An isoleucine on an exposed strand, with arginines for neighbours, is the most distinctive feature of this site on MraZ, a DNA-binding transcriptional regulator found in many bacteria, here from Eubacteriaceae. The binder is a small helical protein of 67 residues.

Target, MraZ: MADYVLGEYSYAVDNKGRVIIPPKFRDFLGESFIITKGLDGCLFVFPKNEWQLFEKKLMELPLADRDARMFTRFFFAGAAECTLDKQGRVMLPAVLRQFADLQKTAVVVGVTNRIEIWDEAKWQSCTDIDATDFADRMAALGI
Starting binder: PDVFERAAAKIEDPRLRELAERLIRMEKRGVRTPGELERARRIVEALVASGDEEAGANAEVLLERLQ

That isoleucine is the target's I20. Around it lie the target's R18 and R89, the strand residues S10, Y11 and A12, and a loop carrying D14 and N15. Further out are R26, Q87, K104, T105 and E120.

The starting binder met this surface with helices 1 and 4. From helix 1, V3 lay against the target's S10, Y11 and T105, F4 covered A12, and R6 formed a salt bridge with E120. From helix 4, E53 paired with the target's R26 and E60 with R89, while E54 and A57 sat against I20. V61, E64 and R65 continued along the loop towards K104. Helices 2 and 3 made no steady contact.

All of this, structures and outcomes alike, is computed: the predictions rest on how a model scored each interface, and nothing was measured.

## Mutant 1: V3I, E60R, R65E

Once V3I, E60R and R65E were made together, the predicted interaction with the target was severely undermined. In the working design, the binder's V3 covered S10, Y11 and T105, E60 paired with the target's R89, and R65 hydrogen-bonded to the backbone of K104 despite the like charges. The model found no reliable pose for the mutant, so its new contacts can't be read. E60R probably hurt, since it set a positive charge against the target's arginine, but the three mutations were not separated. The starting binder remained the working design.

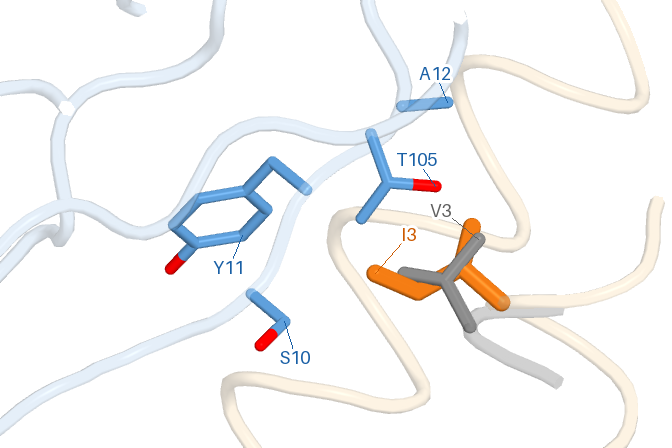
Close-up of V3I near the target's S10, Y11, A12 and T105, with the old side chain in gray, the new one in orange and the target's residues in blue. In every panel, a dashed line is a polar contact in that particular model; the discussion ignores those that don't recur across predictions.

## Mutant 2: E53P, V61L, R65N

Binding to the target was assessed for the mutant with E53P, V61L and R65N, and it was predicted to bind less strongly than the working design. The binder shifted on the surface. P53 lay against the target's Y9 and made a backbone hydrogen bond to Y11, but the salt bridge from E53 to R26 was gone. L61 still covered A12 and D14, as V61 had, while N65 held no steady contact. Elsewhere, E54 left Y11 and I20 for Y9 and the backbone of S10, A57 moved onto Y11, and F4 lost A12. A likely factor is that proline has no charge to offer R26. None of the three mutations was kept.

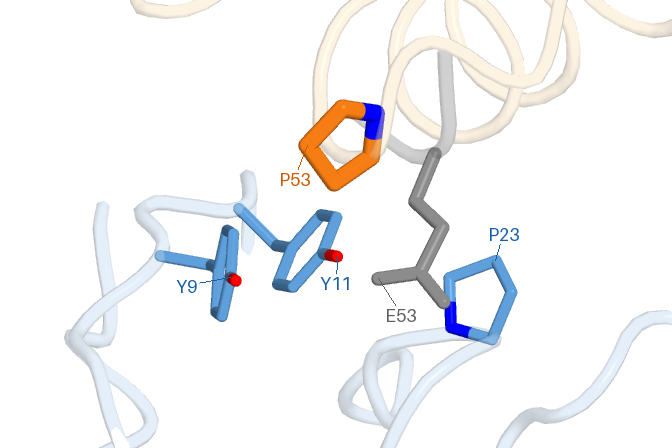
Close-up of E53P, with the old binder laid onto the new pose, near the target's Y9, Y11 and P23.

## Mutant 3: E53Q, E54D, E64H

With E53Q, E54D and E64H, the predicted affinity of the binder for the target fell sharply. These glutamates had distinct roles in the working design: E53 bridged to the target's R26, E54 lay over Y11 and I20, and E64 hydrogen-bonded to the backbone of N15 although it sat near the like-charged D14. No dependable pose emerged for the mutant. Glutamine is neutral and could not have kept the salt bridge to R26, which may be part of the loss. The working design was unchanged.

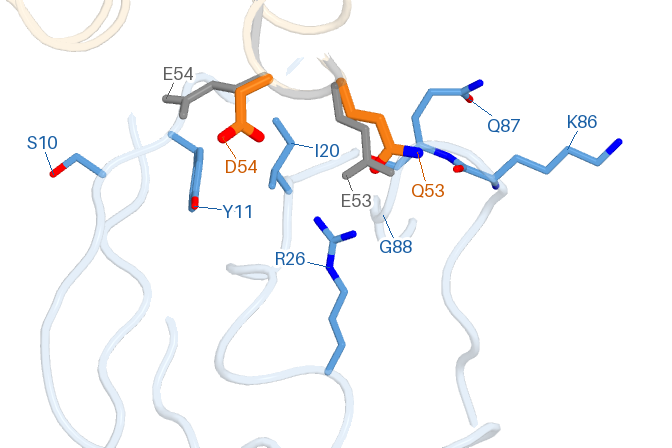
Close-up of E53Q and E54D, with the mutant laid onto the earlier design's pose, near the target's S10, Y11, I20, R26, K86, Q87 and G88.

## Mutant 4: L16Y, A57F

Once L16Y and A57F were made, the predicted interaction with the target was greatly strengthened. Position 16, on helix 2, had no steady contact with the target before or after. Position 57, on helix 4, changed a great deal: A57 had touched only the target's I20, whereas F57 reached A12, D14, R18, I20 and R89. R65 also gained a hydrogen bond to the backbone of V13. The larger aromatic side chain probably explains much of the gain, as it can cover both I20 and the flat faces of the arginines. L16Y and A57F both passed into the working design.

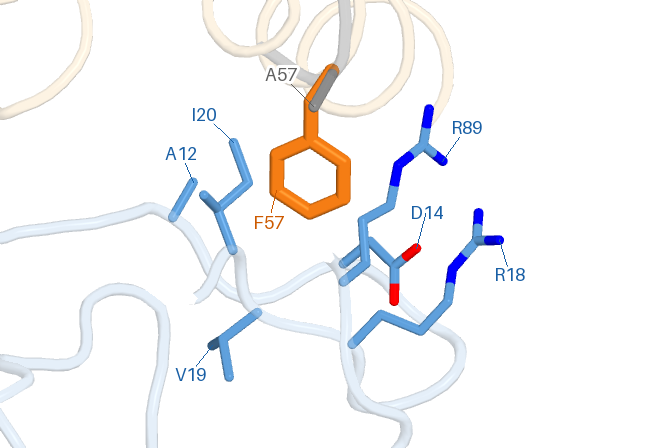
Close-up of A57F near the target's A12, D14, R18, V19, I20 and R89.

## Mutant 5: E18R, P34A, F57Q

Binding to the target was assessed for the mutant with E18R, P34A and F57Q, which was predicted to bind far less strongly than the working design. Positions 18 and 34 touched nothing on the target in either version. At 57, the glutamine hydrogen-bonded to R89 and to the backbone of R18 and still lay on I20, but the contacts with A12 and D14 were lost. So was R65's hydrogen bond to the backbone of V13. It seems that polar contacts did not make up for the lost aromatic surface. F57 stayed.

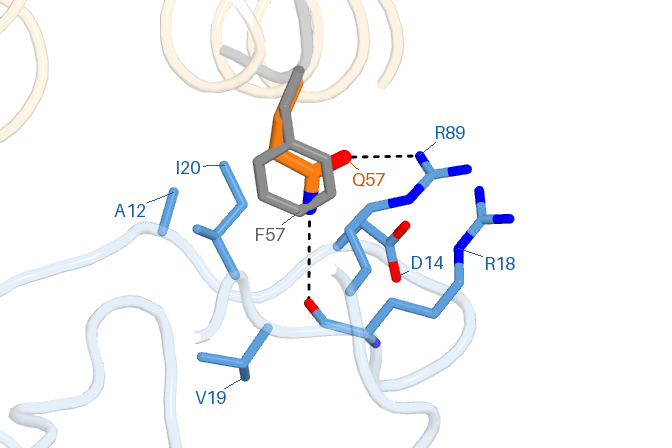
Close-up of F57Q near the target's A12, D14, R18, V19, I20 and R89.

## Mutant 6: E53Q, E60Y

With E53Q and E60Y, the affinity of the binder for the target was predicted to fall. Q53 kept its place beside the target's Q87 and hydrogen-bonded to R26, where E53 had made a salt bridge. Y60 gave up E60's salt bridge to R89 and made only marginal contact with D14, K16 and R18. Both changes removed a negative charge facing an arginine, which plausibly accounts for the drop, though their shares are unknown. Both glutamates were retained.

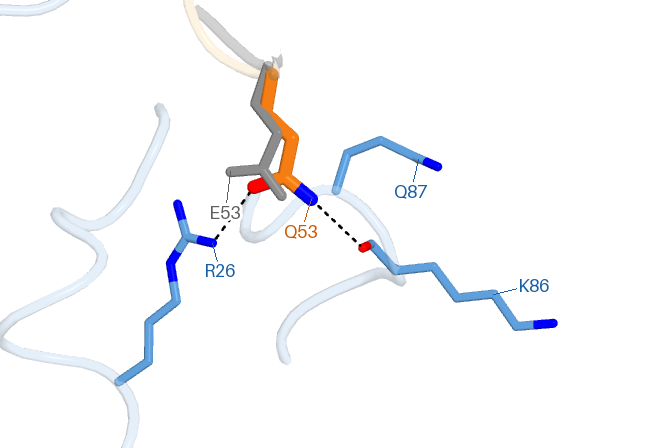
Close-up of E53Q near the target's R26, K86 and Q87.

## Mutant 7: V44A, A46E, V61I

Once V44A, A46E and V61I were made, the predicted interaction with the target was strengthened. Positions 44 and 46, on helix 3, had no steady contact with the target before or after. On helix 4, V61 had covered A12 and D14, while I61 kept only D14. E64 also lost its contacts with D14 and N15, including the hydrogen bond to N15's backbone. The contacts therefore thinned while the prediction improved, and they do not explain the gain. All three mutations joined L16Y and A57F in the working design, in which F57 lay against D14, R18, I20 and R89.

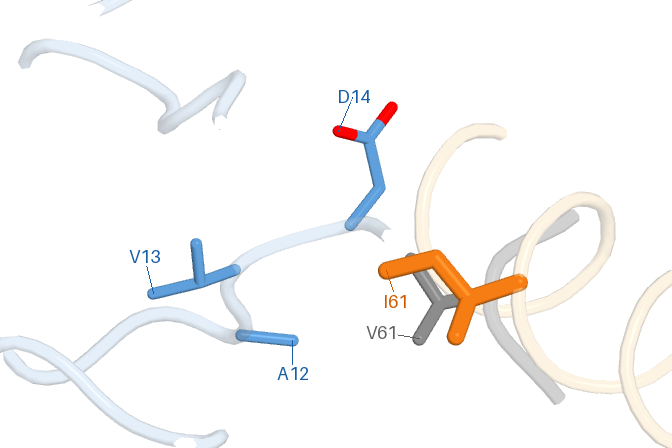
Close-up of V61I near the target's A12, V13 and D14.

## Mutant 8: E60A, E64R

Binding to the target was assessed for the mutant with E60A and E64R, and the prediction was for much weaker binding than the working design. There, E60 formed the salt bridge with the target's R89, and E64 hydrogen-bonded to N15. The mutant gave no trustworthy pose. Alanine carries no charge and cannot pair with R89, a probable contributor, but E64R was not tested apart from it. Neither mutation was carried forward.

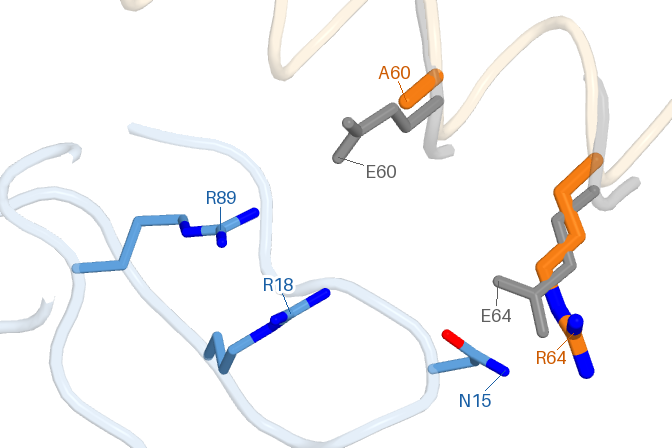
Close-up of E60A and E64R near the target's N15, R18 and R89.

## Mutant 9: F4G, E54S

With F4G and E54S, the predicted affinity of the binder for the target fell steeply. The working design used F4, on helix 1, to cover the target's A12, and E54, on helix 4, to cover Y11 and I20. The model could not place the mutant with confidence. Both replacements are much smaller, so a loss of covered surface is the likeliest reason. F4 and E54 remained.

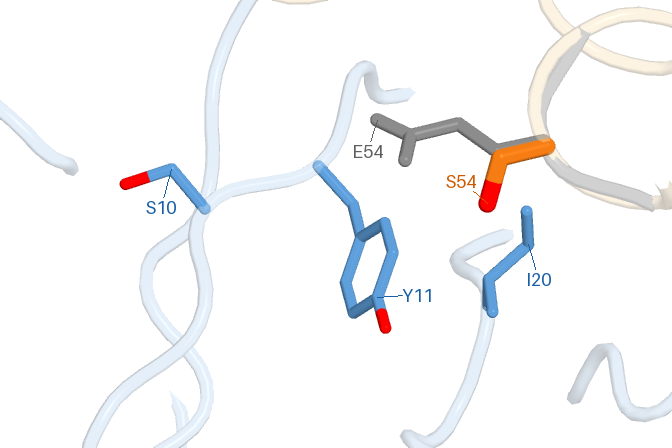
Close-up of E54S, with the mutant laid onto the earlier design's pose, near the target's S10, Y11 and I20.

## Mutant 10: E53Q, E54Q, F57M

Once E53Q, E54Q and F57M were made, the predicted interaction with the target was badly undermined, yet the contacts looked almost intact. Q53 still sat by the target's Q87 and hydrogen-bonded to R26 in place of the salt bridge. Q54 covered Y11 and I20 as E54 had, and M57 touched the same D14, R18, I20 and R89 as F57. The one clear loss was the charge pairing at 53, and the contacts do not account for so large a drop. The working design stood.

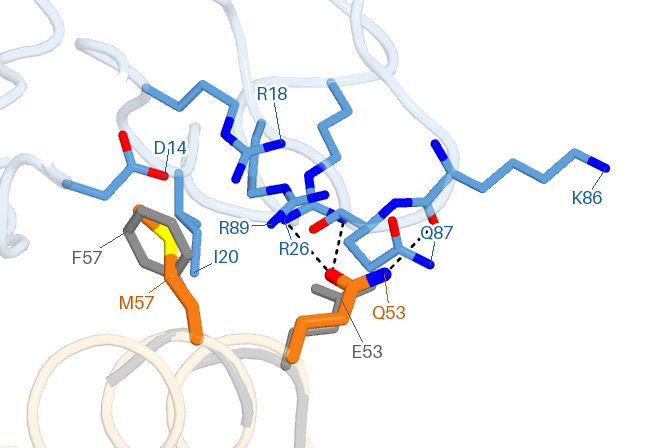
Close-up of E53Q and F57M near the target's D14, R18, I20, R26, K86, Q87 and R89.

## Mutant 11: E54Y, E60P

Binding to the target was assessed for the mutant with E54Y and E60P, which was predicted to bind far less strongly than the working design. E54 had lain on the target's Y11 and I20, and E60 had bridged to R89. No pose could be relied on for the mutant. Proline has no charge for R89 and fits poorly inside a helix, so E60P may well have done harm, though E54Y cannot be cleared. Both positions kept their glutamates.

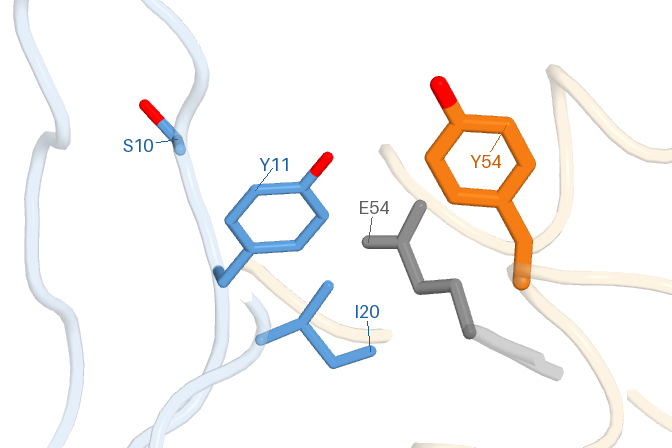
Close-up of E54Y, with the mutant laid onto the earlier design's pose, near the target's S10, Y11 and I20.

## Mutant 12: E54Q, R65T

With E54Q and R65T, the affinity of the binder for the target was predicted to drop by a large margin. E54 had covered the target's Y11 and I20, while R65 sat close to the like-charged K104. Swapping R65 for a neutral threonine removed that repulsion, and glutamine is nearly the size of glutamate, so the known contacts do not explain the result. The mutant's own pose was too uncertain to help. Nothing was carried over.

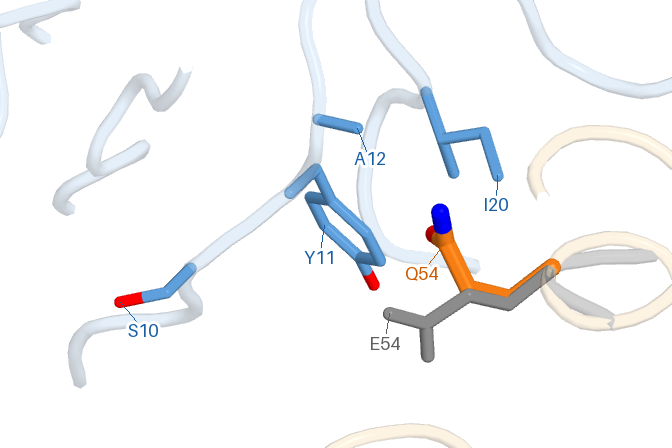
Close-up of E54Q, with the mutant laid onto the earlier design's pose, near the target's S10, Y11, A12 and I20.

## Mutant 13: E53P, I61F

Once E53P and I61F were made, the predicted interaction with the target was strongly undermined. In the working design, E53 bridged to the target's R26 and lay against Q87, and I61 covered D14. The mutant's pose was unresolved. As in mutant 2, proline could not supply the charge that pairs with R26, a plausible part of the loss. The effect of the bulkier I61F remains unknown, and I61 stayed.

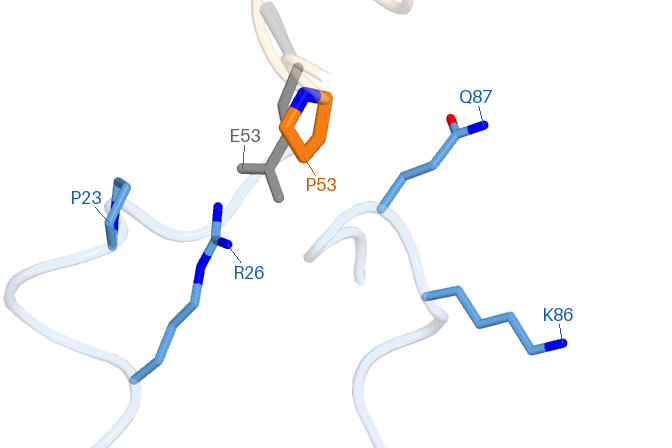
Close-up of E53P near the target's P23, R26, K86 and Q87.

## Mutant 14: E21R, E53D, F57Y

Binding to the target was assessed for the mutant with E21R, E53D and F57Y, and it was predicted to be much weaker than that of the working design. E21, on helix 2, had no steady contact to lose. E53 held the salt bridge to the target's R26, and F57 covered D14, R18, I20 and R89. These were conservative mutations: aspartate keeps the charge, and tyrosine keeps the ring. No firm pose came out. Aspartate's shorter side chain may have failed to reach R26, but the three mutations were not separated. The working design was kept.

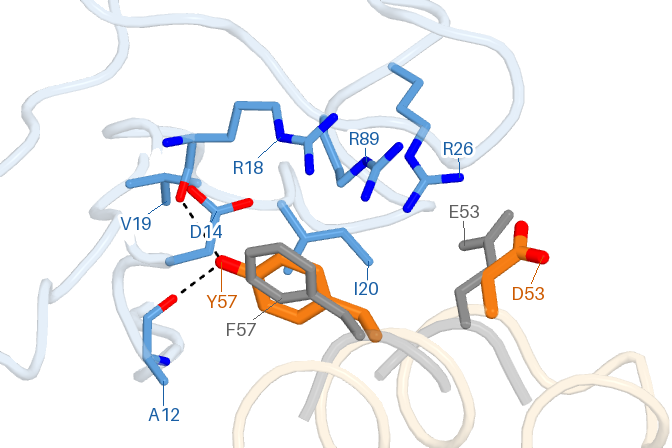
Close-up of E53D and F57Y near the target's A12, D14, R18, V19, I20, R26 and R89.

## Mutant 15: F4Y, E54D, I61K

With F4Y, E54D and I61K, the predicted affinity of the binder for the target fell heavily. F4 had covered the target's A12, E54 had covered Y11 and I20, and I61 had covered D14. A lysine at 61 could in principle have paired with D14, but the mutant had no pose clear enough to show it. Aspartate is shorter than glutamate and probably covered less of Y11 and I20. None of the three replaced the existing residues.

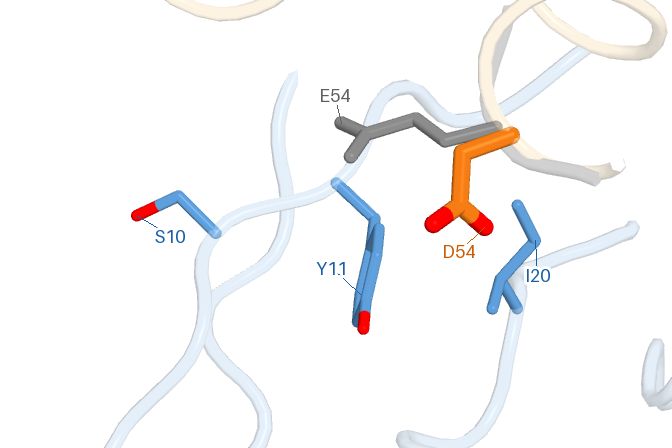
Close-up of E54D, with the mutant laid onto the earlier design's pose, near the target's S10, Y11 and I20.

## Mutant 16: E46A, F57A

Once E46A and F57A were made, the predicted interaction with the target was severely undermined. Position 46 had no steady contact with the target in either version. At 57, alanine kept only I20 and gave up D14, R18 and R89. The loss of the large aromatic side chain is the likely cause, as it was the only change at the interface. The working design kept both E46 and F57.

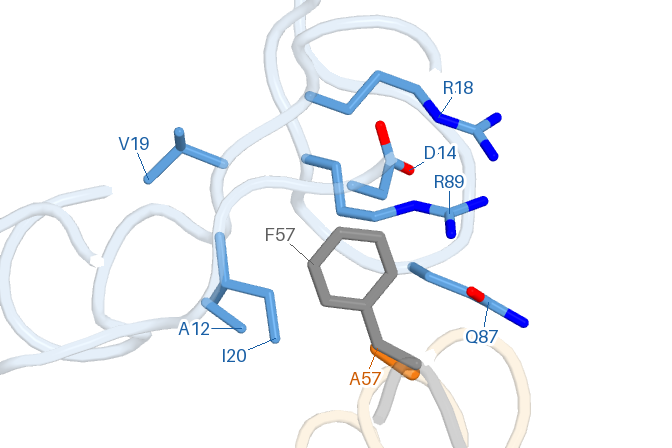
Close-up of F57A near the target's A12, D14, R18, V19, I20, Q87 and R89.

## The best design

The best design overall was the working design from mutant 7, carrying L16Y, V44A, A46E, A57F and V61I. It was predicted to bind far more strongly than the starting binder, with a confident pose.

Final binder: PDVFERAAAKIEDPRYRELAERLIRMEKRGVRTPGELERARRIAEELVASGDEEAGFNAEILLERLQ

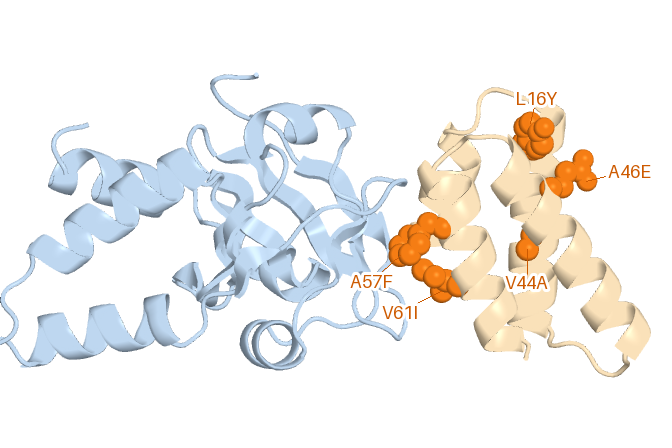
The whole final complex, with the target in pale blue, the binder in pale orange and the side chains that differ from the start shown as orange spheres.

## What this target wants from a binder

The predictions favor a large aromatic side chain at binder position 57, over the target's I20 and between R18 and R89. Phenylalanine was best there. Alanine and glutamine fell far behind with no other interface mutation beside them. Methionine and tyrosine also fell, but in company that blurs the lesson.

They also favor glutamate at 53 and 60, facing the target's R26 and R89. Every replacement tried at either position came with a loss, even glutamine at 53 when it still hydrogen-bonded to R26. Neutral or positive residues are best avoided there, with the caution that each was tested alongside other mutations.

Position 54 calls for glutamate over the target's Y11 and I20. Aspartate, serine, glutamine and tyrosine all appeared in much weaker mutants, though never alone. On helix 1, phenylalanine at 4 suits A12, and neither glycine nor tyrosine was a successful substitute in combination.

At 61, near D14, a mid-sized aliphatic residue looks best: isoleucine came with a gain, while leucine, phenylalanine and lysine came with losses. R65 sits close to the like-charged K104, yet glutamate, asparagine and threonine there all accompanied losses, so charge alone is a poor guide at that position. Changes on helices 2 and 3, away from the target, appeared in both stronger and weaker mutants, and their own effects remain unknown.